The binder covered a mostly helical surface of a polymerase beta nucleotidyltransferase domain-containing protein from Thermofilum, where leucines and a tyrosine lay exposed among charged side chains.

Target: MLDGSSKGRRPFAVSGELRERVLSQLKAALEARREVLLAVAFGSFVERSLARDVDVAVYLPGGADILEAAAYAEGLSRKLSKLVGLPVDVVVLNFAGEGLLMRAMLKGRPLVVRDLRLATGLYLLALEVRNVFVLGEPK

Starting binder, a nanobody: QVQLQESGGGLVQAGGSLRLSCKASGITGRIVLYTWYRQAPGKERELVALITREGITMTVDSVKGRFTISRDNVQNTVYLEMNNLKPEDTAVYYCNAYISGERRGYWGQGTQVTVSS

This is the structural model for those sequences.
Amino acid sequence: MLDGSSKGRRPFAVSGELRERVLSQLKAALEARREVLLAVAFGSFVERSLARDVDVAVYLPGGADILEAAAYAEGLSRKLSKLVGLPVDVVVLNFAGEGLLMRAMLKGRPLVVRDLRLATGLYLLALEVRNVFVLGEPK
Amino acid sequence: QVQLQESGGGLVQAGGSLRLSCKASGITGRIVLYTWYRQAPGKERELVALITREGITMTVDSVKGRFTISRDNVQNTVYLEMNNLKPEDTAVYYCNAYISGERRGYWGQGTQVTVSS
């Protein structure tokens, strides 16, 4: 698969040993960045035995605009990919759509939790979103 | 009526261990989130650990590696295993259970943990 996108990346096997090694490396790198208030690994890399990349959601201090956050995420993706030797896709939770919020908070593996109150609020919000999207409950 | 009852607190020497329990009764919905808070004298209540229905756990940095949260969904009970206790862990510990259908959390009465040097 050579079409140049994440969906075109070749899958790789995810053993327990690989998963724990990579998550440990990501955790250490992300803990060194004081602006990262919350970091969560999510997606197939943490859920399944086959993945095309490693998805990482980060929550940044308030006040960043969306373009600055996108640039930050792209730069961090490149640095983390080099660090772990696998494609890492960083996304910013501050501007996350409902699908991303649910995937990260309901099924993700926490890497950095500087603000447990924030994490609690995001989890409860993700539950409300799931009730609307998955279970059909009114907002 | 929902009731939460903490137990397992007490006096221990520094370096010791305690296991707190919090049993929920009168539950008519699903407990989606258990949290443990603590409040030391003269300080604000602080969130210490949480466990989600999906089994995700998080702890505050000051207790990471020393405290472990777990839950028993059959018994509607949450636990906090506290190891290598320090005098600064001295506080009243409270559990909270958040019930999705009610969109609110319920509090226990608290259990005292005292760690002597």

Numbering runs sequentially along each chain, without antibody conventions. All structures and binding effects here were computed rather than measured.

The Leu33 to Ile form of the binder was predicted to grip the target far less tightly than the starting design. In CDR1, Leu33 had rested against the target's Tyr123 and Leu124, and with Ile no reliable pose emerged. Branching next to the backbone may have suited that spot poorly.

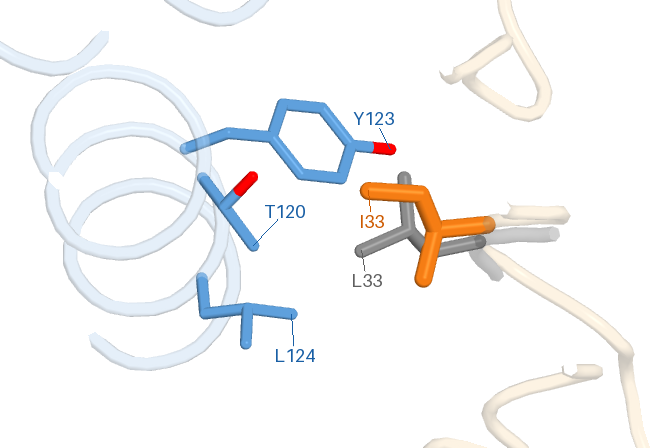
Leu33 to Ile beside the target's Thr120, Tyr123 and Leu124, with the old side chain gray, the new one orange and target residues blue. Here and below, any dashes link polar atoms that lie close in one sampled model; the text goes by what most predictions agree on, which may be fewer bonds.

With Leu33 to Ala, Leu50 to Ser and Tyr98 to Leu, predicted binding came out far weaker than for the running best. Leu50, in CDR2, had touched the target's Leu116 and Thr120, and Tyr98, in CDR3, its Leu124. All three swaps removed hydrophobic bulk, and the placement became uncertain, but none could be blamed individually.

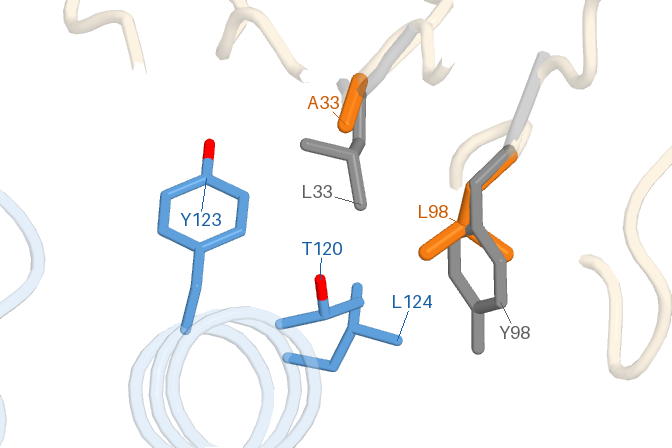
Tyr98 to Leu and Leu33 to Ala, laid onto the earlier pose, near the target's Thr120, Tyr123 and Leu124.

Relative to the running best, Thr52 to Tyr seemed, in the model, to strongly disfavor complex formation. This small CDR2 residue had sat against the target's Tyr123. The variant found no convincing pose, perhaps because the space could not take a ring.

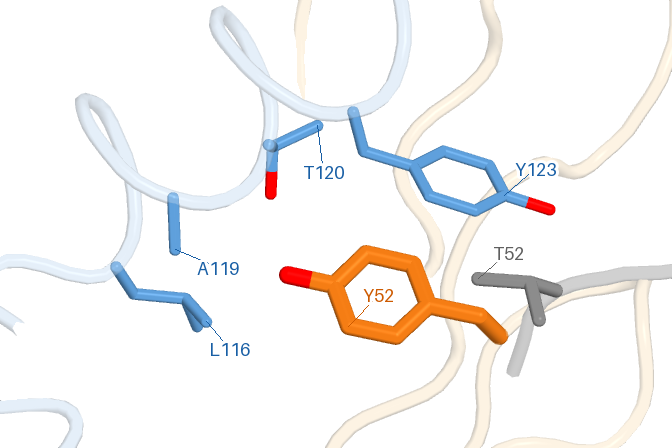
Thr52 to Tyr near the target's Leu116, Ala119, Thr120 and Tyr123.

Leu50 to Phe was classed as sharply reducing predicted affinity. Phe offered the target's Leu116 and Thr120 a broader, stiffer side chain than Leu had, but the model was too uncertain to show what went wrong.

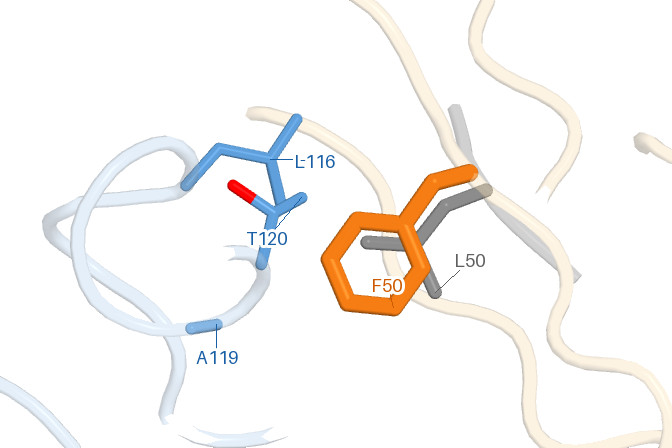
Leu50 to Phe near the target's Leu116, Ala119 and Thr120.

In the modelled complex, the Ser100 to Tyr variant bound more favorably than the running best. Ser100, in CDR3, had made no lasting contact, whereas Tyr lay against the target's Leu127 and Asn131 and hydrogen-bonded to the latter. The added reach apparently outweighed the binder's Leu33 losing touch with the target's Leu124. This swap was carried forward.

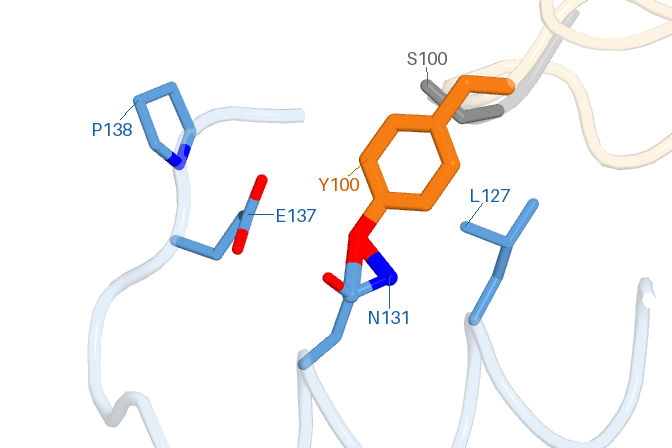
Ser100 to Tyr near the target's Leu127 and Asn131.

Thr52 to Ile was predicted to heavily disfavor binding to the target. Ile kept the branching of Thr but was larger and lacked its hydroxyl, and no dependable pose resulted. Taken with the Tyr swap, this suggested little spare room beside the target's Tyr123.

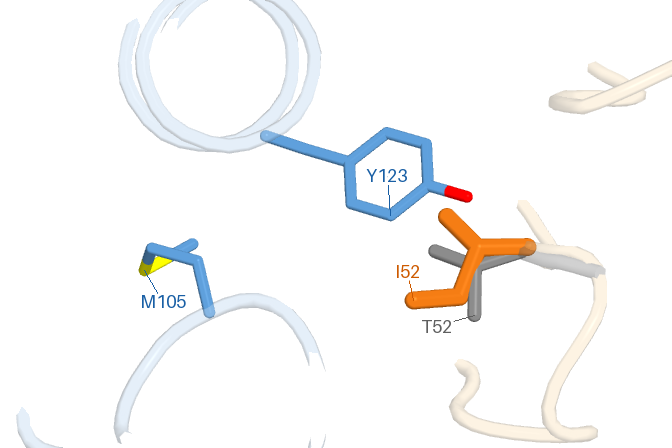
Thr52 to Ile, laid onto the earlier pose, near the target's Met105 and Tyr123.

The form carrying Thr59 to Lys, Tyr100 to Leu and Gly101 to Glu was expected to grip the target about as tightly as the running best. Lys59, like Thr, only grazed the target's Leu116, and Glu101 lost Gly's faint contact with the target's Lys139. Leu100 gave up the hydrogen bond to Asn131 and merely brushed Leu127. The contacts did not explain why this cost so little, and the swaps were not kept.

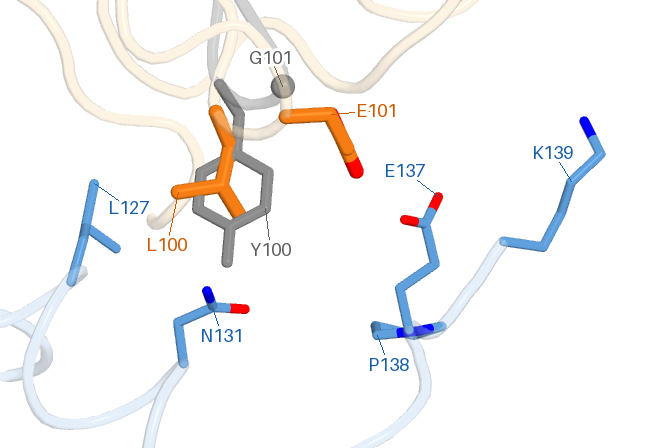
Tyr100 to Leu and Gly101 to Glu near the target's Leu127, Asn131 and Lys139.

With Glu54 to Asp, computed binding came out far weaker. In CDR2, Glu54 had leaned on the target's Leu106 and Tyr123, hydrogen-bonded to that tyrosine and formed a salt bridge with Arg130. Asp had the same charge but yielded no trustworthy pose, probably because it was a methylene too short.

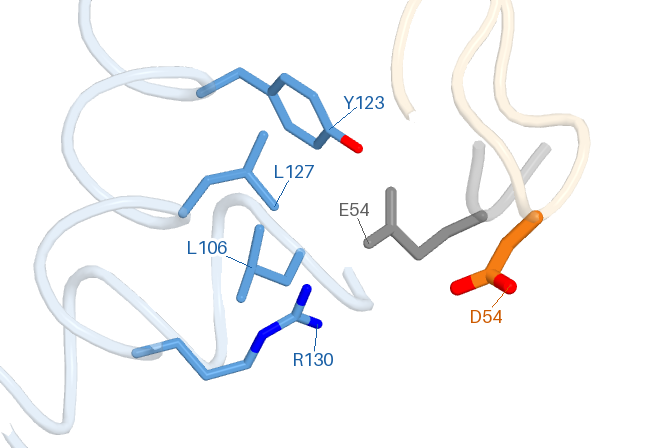
Glu54 to Asp near the target's Leu106, Tyr123 and Arg130.

Together, Leu50 to Phe, Tyr100 to Phe and Arg103 to Lys seemed to disfavor formation of the modelled complex. This time Phe50 was accommodated, against the target's Leu116, Ala119 and Thr120, and Lys103 preserved the CDR3 salt bridge to the target's Glu128. Phe100 touched Leu127, Glu128 and Asn131 but could not hydrogen-bond. That loss may have contributed, although Leu100 had lacked the bond too, in a variant that held level.

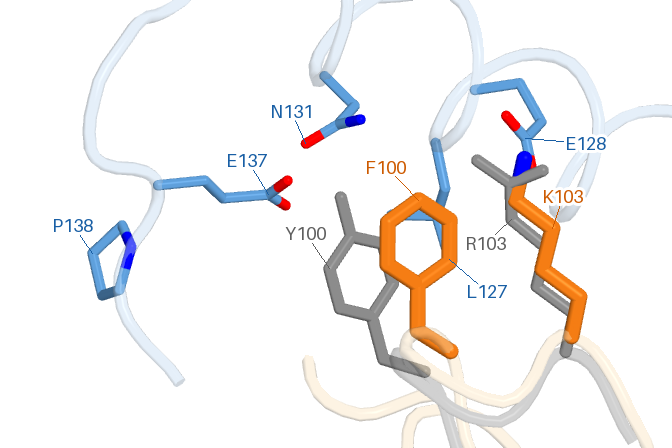
Tyr100 to Phe and Arg103 to Lys near the target's Leu127, Glu128 and Asn131.

Leu33 to Thr fell among the swaps predicted to cut affinity severely. Leu's contact with the target's Tyr123 gave way to an unresolved pose. Like Ile, Thr branches near the backbone, and it also offered the ring less hydrophobic surface.

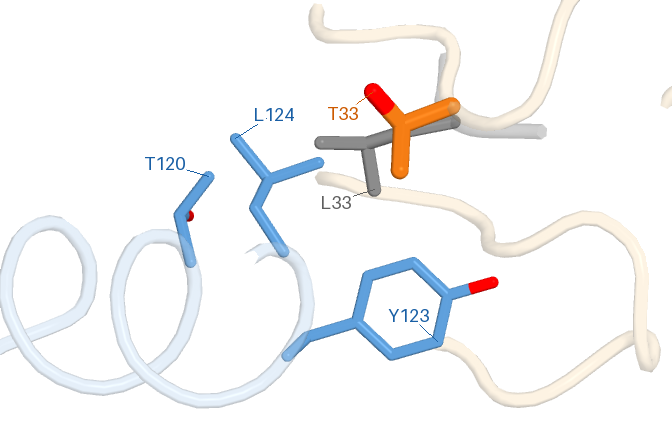
Leu33 to Thr near the target's Thr120, Tyr123 and Leu124.

In the calculations, the variant with Arg53 to Met, Ile56 to His and Arg103 to His bound far less favorably than the running best. Arg53 had only skimmed the target's Tyr123, but Ile56, also in CDR2, had nestled against its Leu106, Lys107 and Pro110, and Arg103 had paired with its Glu128. A polar, mostly uncharged His would plausibly replace neither well, though no firm pose was available to confirm this.

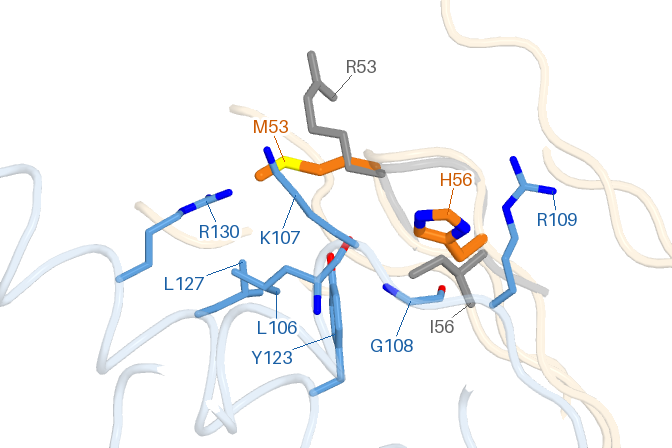
Ile56 to His and Arg53 to Met near the target's Leu106, Lys107 and Tyr123.

Arg30 to Thr, Arg53 to Leu and Gly101 to Ser together favored binding to the target, by prediction. Arg30, in CDR1, had sat near the target's Arg130, as Arg53 had in the starting design. Thr30 and Ser101 made no persistent contact, and Leu53 just grazed Tyr123, so relief of charge repulsion was the likeliest reason, though no swap was tested alone. All three were carried forward.

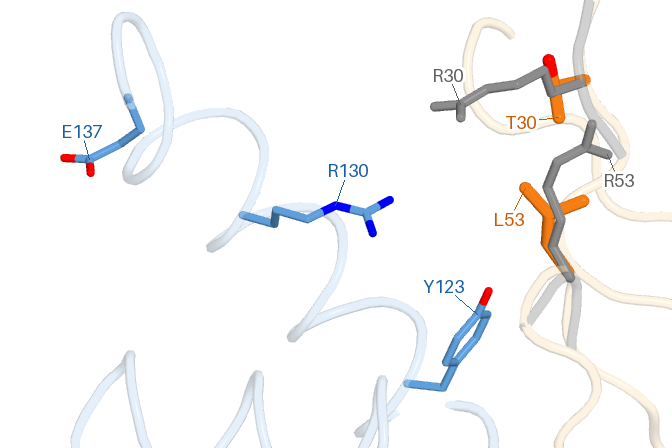
Arg53 to Leu and Arg30 to Thr near the target's Tyr123 and Arg130.

On this new background, the Glu54 to Asp form was predicted to grip the target less tightly. Asp lost the hydrogen bond to the target's Tyr123 and the salt bridge with Arg130, and only brushed Leu106 and Lys107. The binder's Leu53 gained a backbone hydrogen bond to Tyr123, while its Ile56 parted from Leu106. Again, Glu's length appeared to matter.

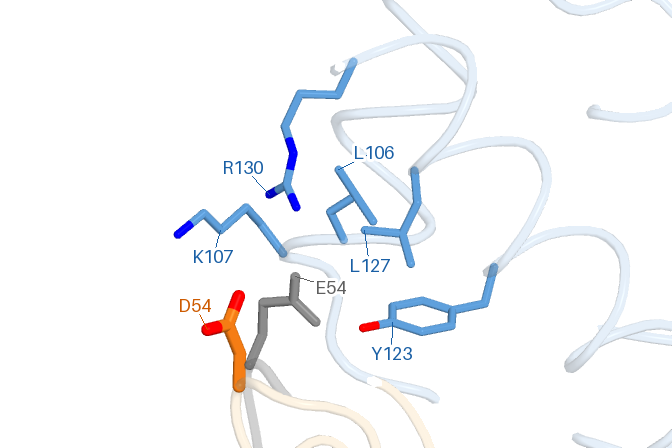
Glu54 to Asp near the target's Leu106, Lys107, Tyr123 and Arg130.

With Leu53 to Pro, Ile56 to Phe and Tyr100 to Arg, predicted binding came out far weaker, and the binder could not be reliably placed. Pro could have constrained CDR2, and Phe could have crowded the target's Leu106 and Pro110. Arg replaced a ring that by then touched Leu127, Glu128 and Asn131 and hydrogen-bonded to Glu128. These effects could not be separated.

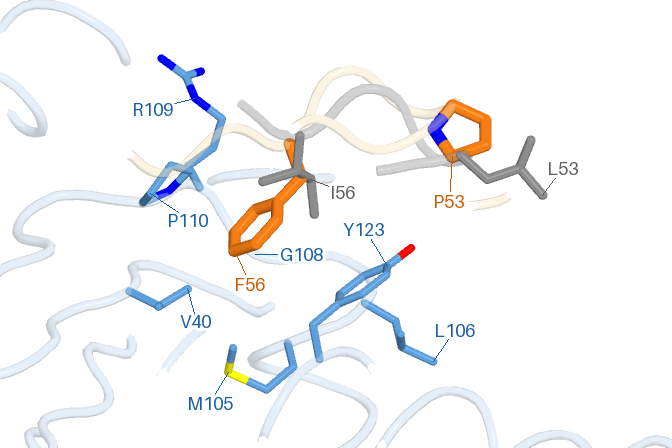
Ile56 to Phe and Leu53 to Pro near the target's Leu106, Pro110 and Tyr123.

Relative to the running best, Leu33 to Ile, Leu50 to Ile and Arg103 to Leu seemed to greatly disfavor the computed complex. Ile33 kept the target's Tyr123 but traded Thr120 for Leu124, and Ile50 stayed as marginal as Leu had become. Leu103 lost the salt bridge to the target's Glu128, which the binder's Tyr100 also stopped leaning on. The backbone hydrogen bond from the binder's Val32 to Tyr123 disappeared too, so the damage was probably spread across CDR1 and CDR3.

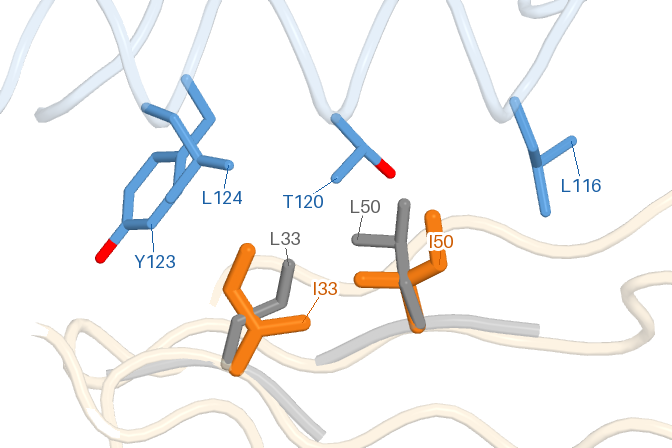
Leu33 to Ile and Leu50 to Ile near the target's Leu116, Thr120, Tyr123 and Leu124.

Ile56 to Leu was classed as lowering predicted affinity. Leu retained the target's Pro110 but let go of Leu106. Since the two side chains are isomers, shape presumably made the difference.

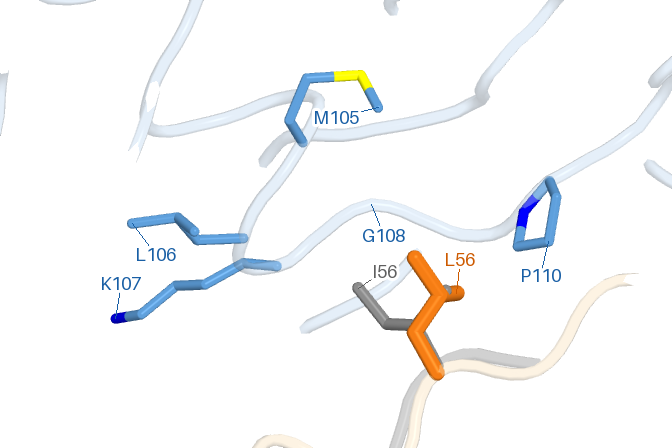
Ile56 to Leu near the target's Leu106 and Pro110.

As modelled, the variant with Ile56 to Ser, Thr59 to Lys and Tyr98 to Val bound far less favorably, and its pose shifted. Ser56 exchanged hydrophobic contact with the target's Leu106 and Pro110 for a hydrogen bond to the Gly108 backbone. Lys59 edged toward the target's Lys27, and Val98 touched Thr120 and Leu124. The binder's Tyr37 picked up Leu116, but its Leu47 lost Leu116 and Arg117, its Leu33 lost Tyr123, and its Asp61 approached the target's like-charged Glu31. The new contacts evidently did not compensate.

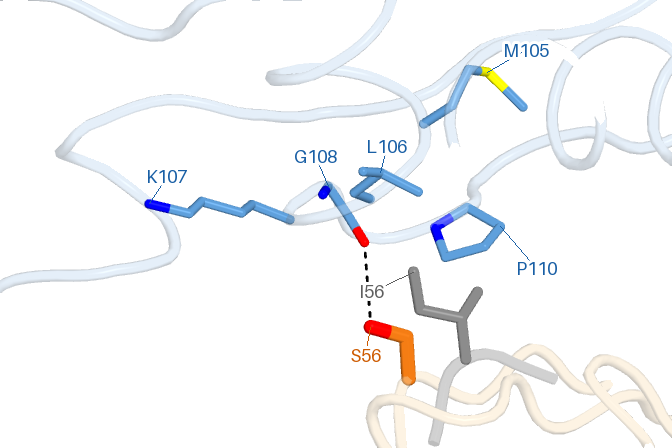
Ile56 to Ser near the target's Leu106, Gly108 and Pro110.

The best design overall carried Arg30 to Thr, Arg53 to Leu, Ser100 to Tyr and Gly101 to Ser. It was predicted to bind far better than the start, with a confidently modelled interface.

Final binder: QVQLQESGGGLVQAGGSLRLSCKASGITGTIVLYTWYRQAPGKERELVALITLEGITMTVDSVKGRFTISRDNVQNTVYLEMNNLKPEDTAVYYCNAYIYSERRGYWGQGTQVTVSS

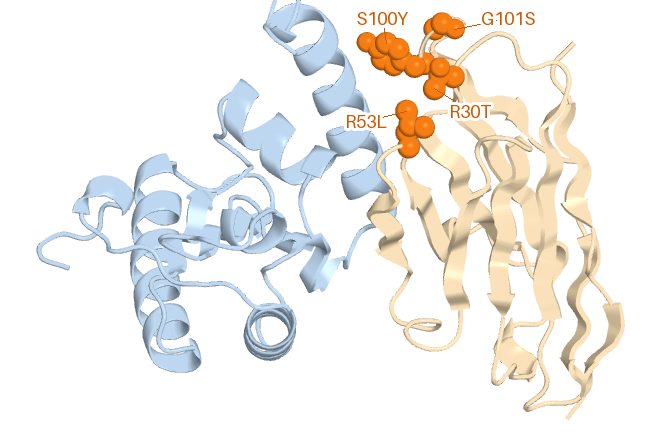
The whole final complex, with the target pale blue, the binder pale orange and side chains that differ from the start as orange spheres.

The predictions favored a binder built around the target's Tyr123, with Leu at 33, a small Thr at 52, a backbone hydrogen bond from Val32, and Glu at 54, long enough to reach both that tyrosine and Arg130. On one flank they favored Ile at 56 against the target's Leu106 and Pro110, with the binder's Met58 and Leu47, never varied, covering the neighboring hydrophobic surface. On the other they favored a large residue at 100 over the target's Leu127 and Asn131, with Tyr the best supported, and a positive charge at 103 for Glu128. Tyr98 and Leu50 were best left alone, though the evidence there came mostly from combined swaps. The models argued against positive charge near the target's Arg130, extra bulk at 52, and even conservative swaps at 33, 54 and 56.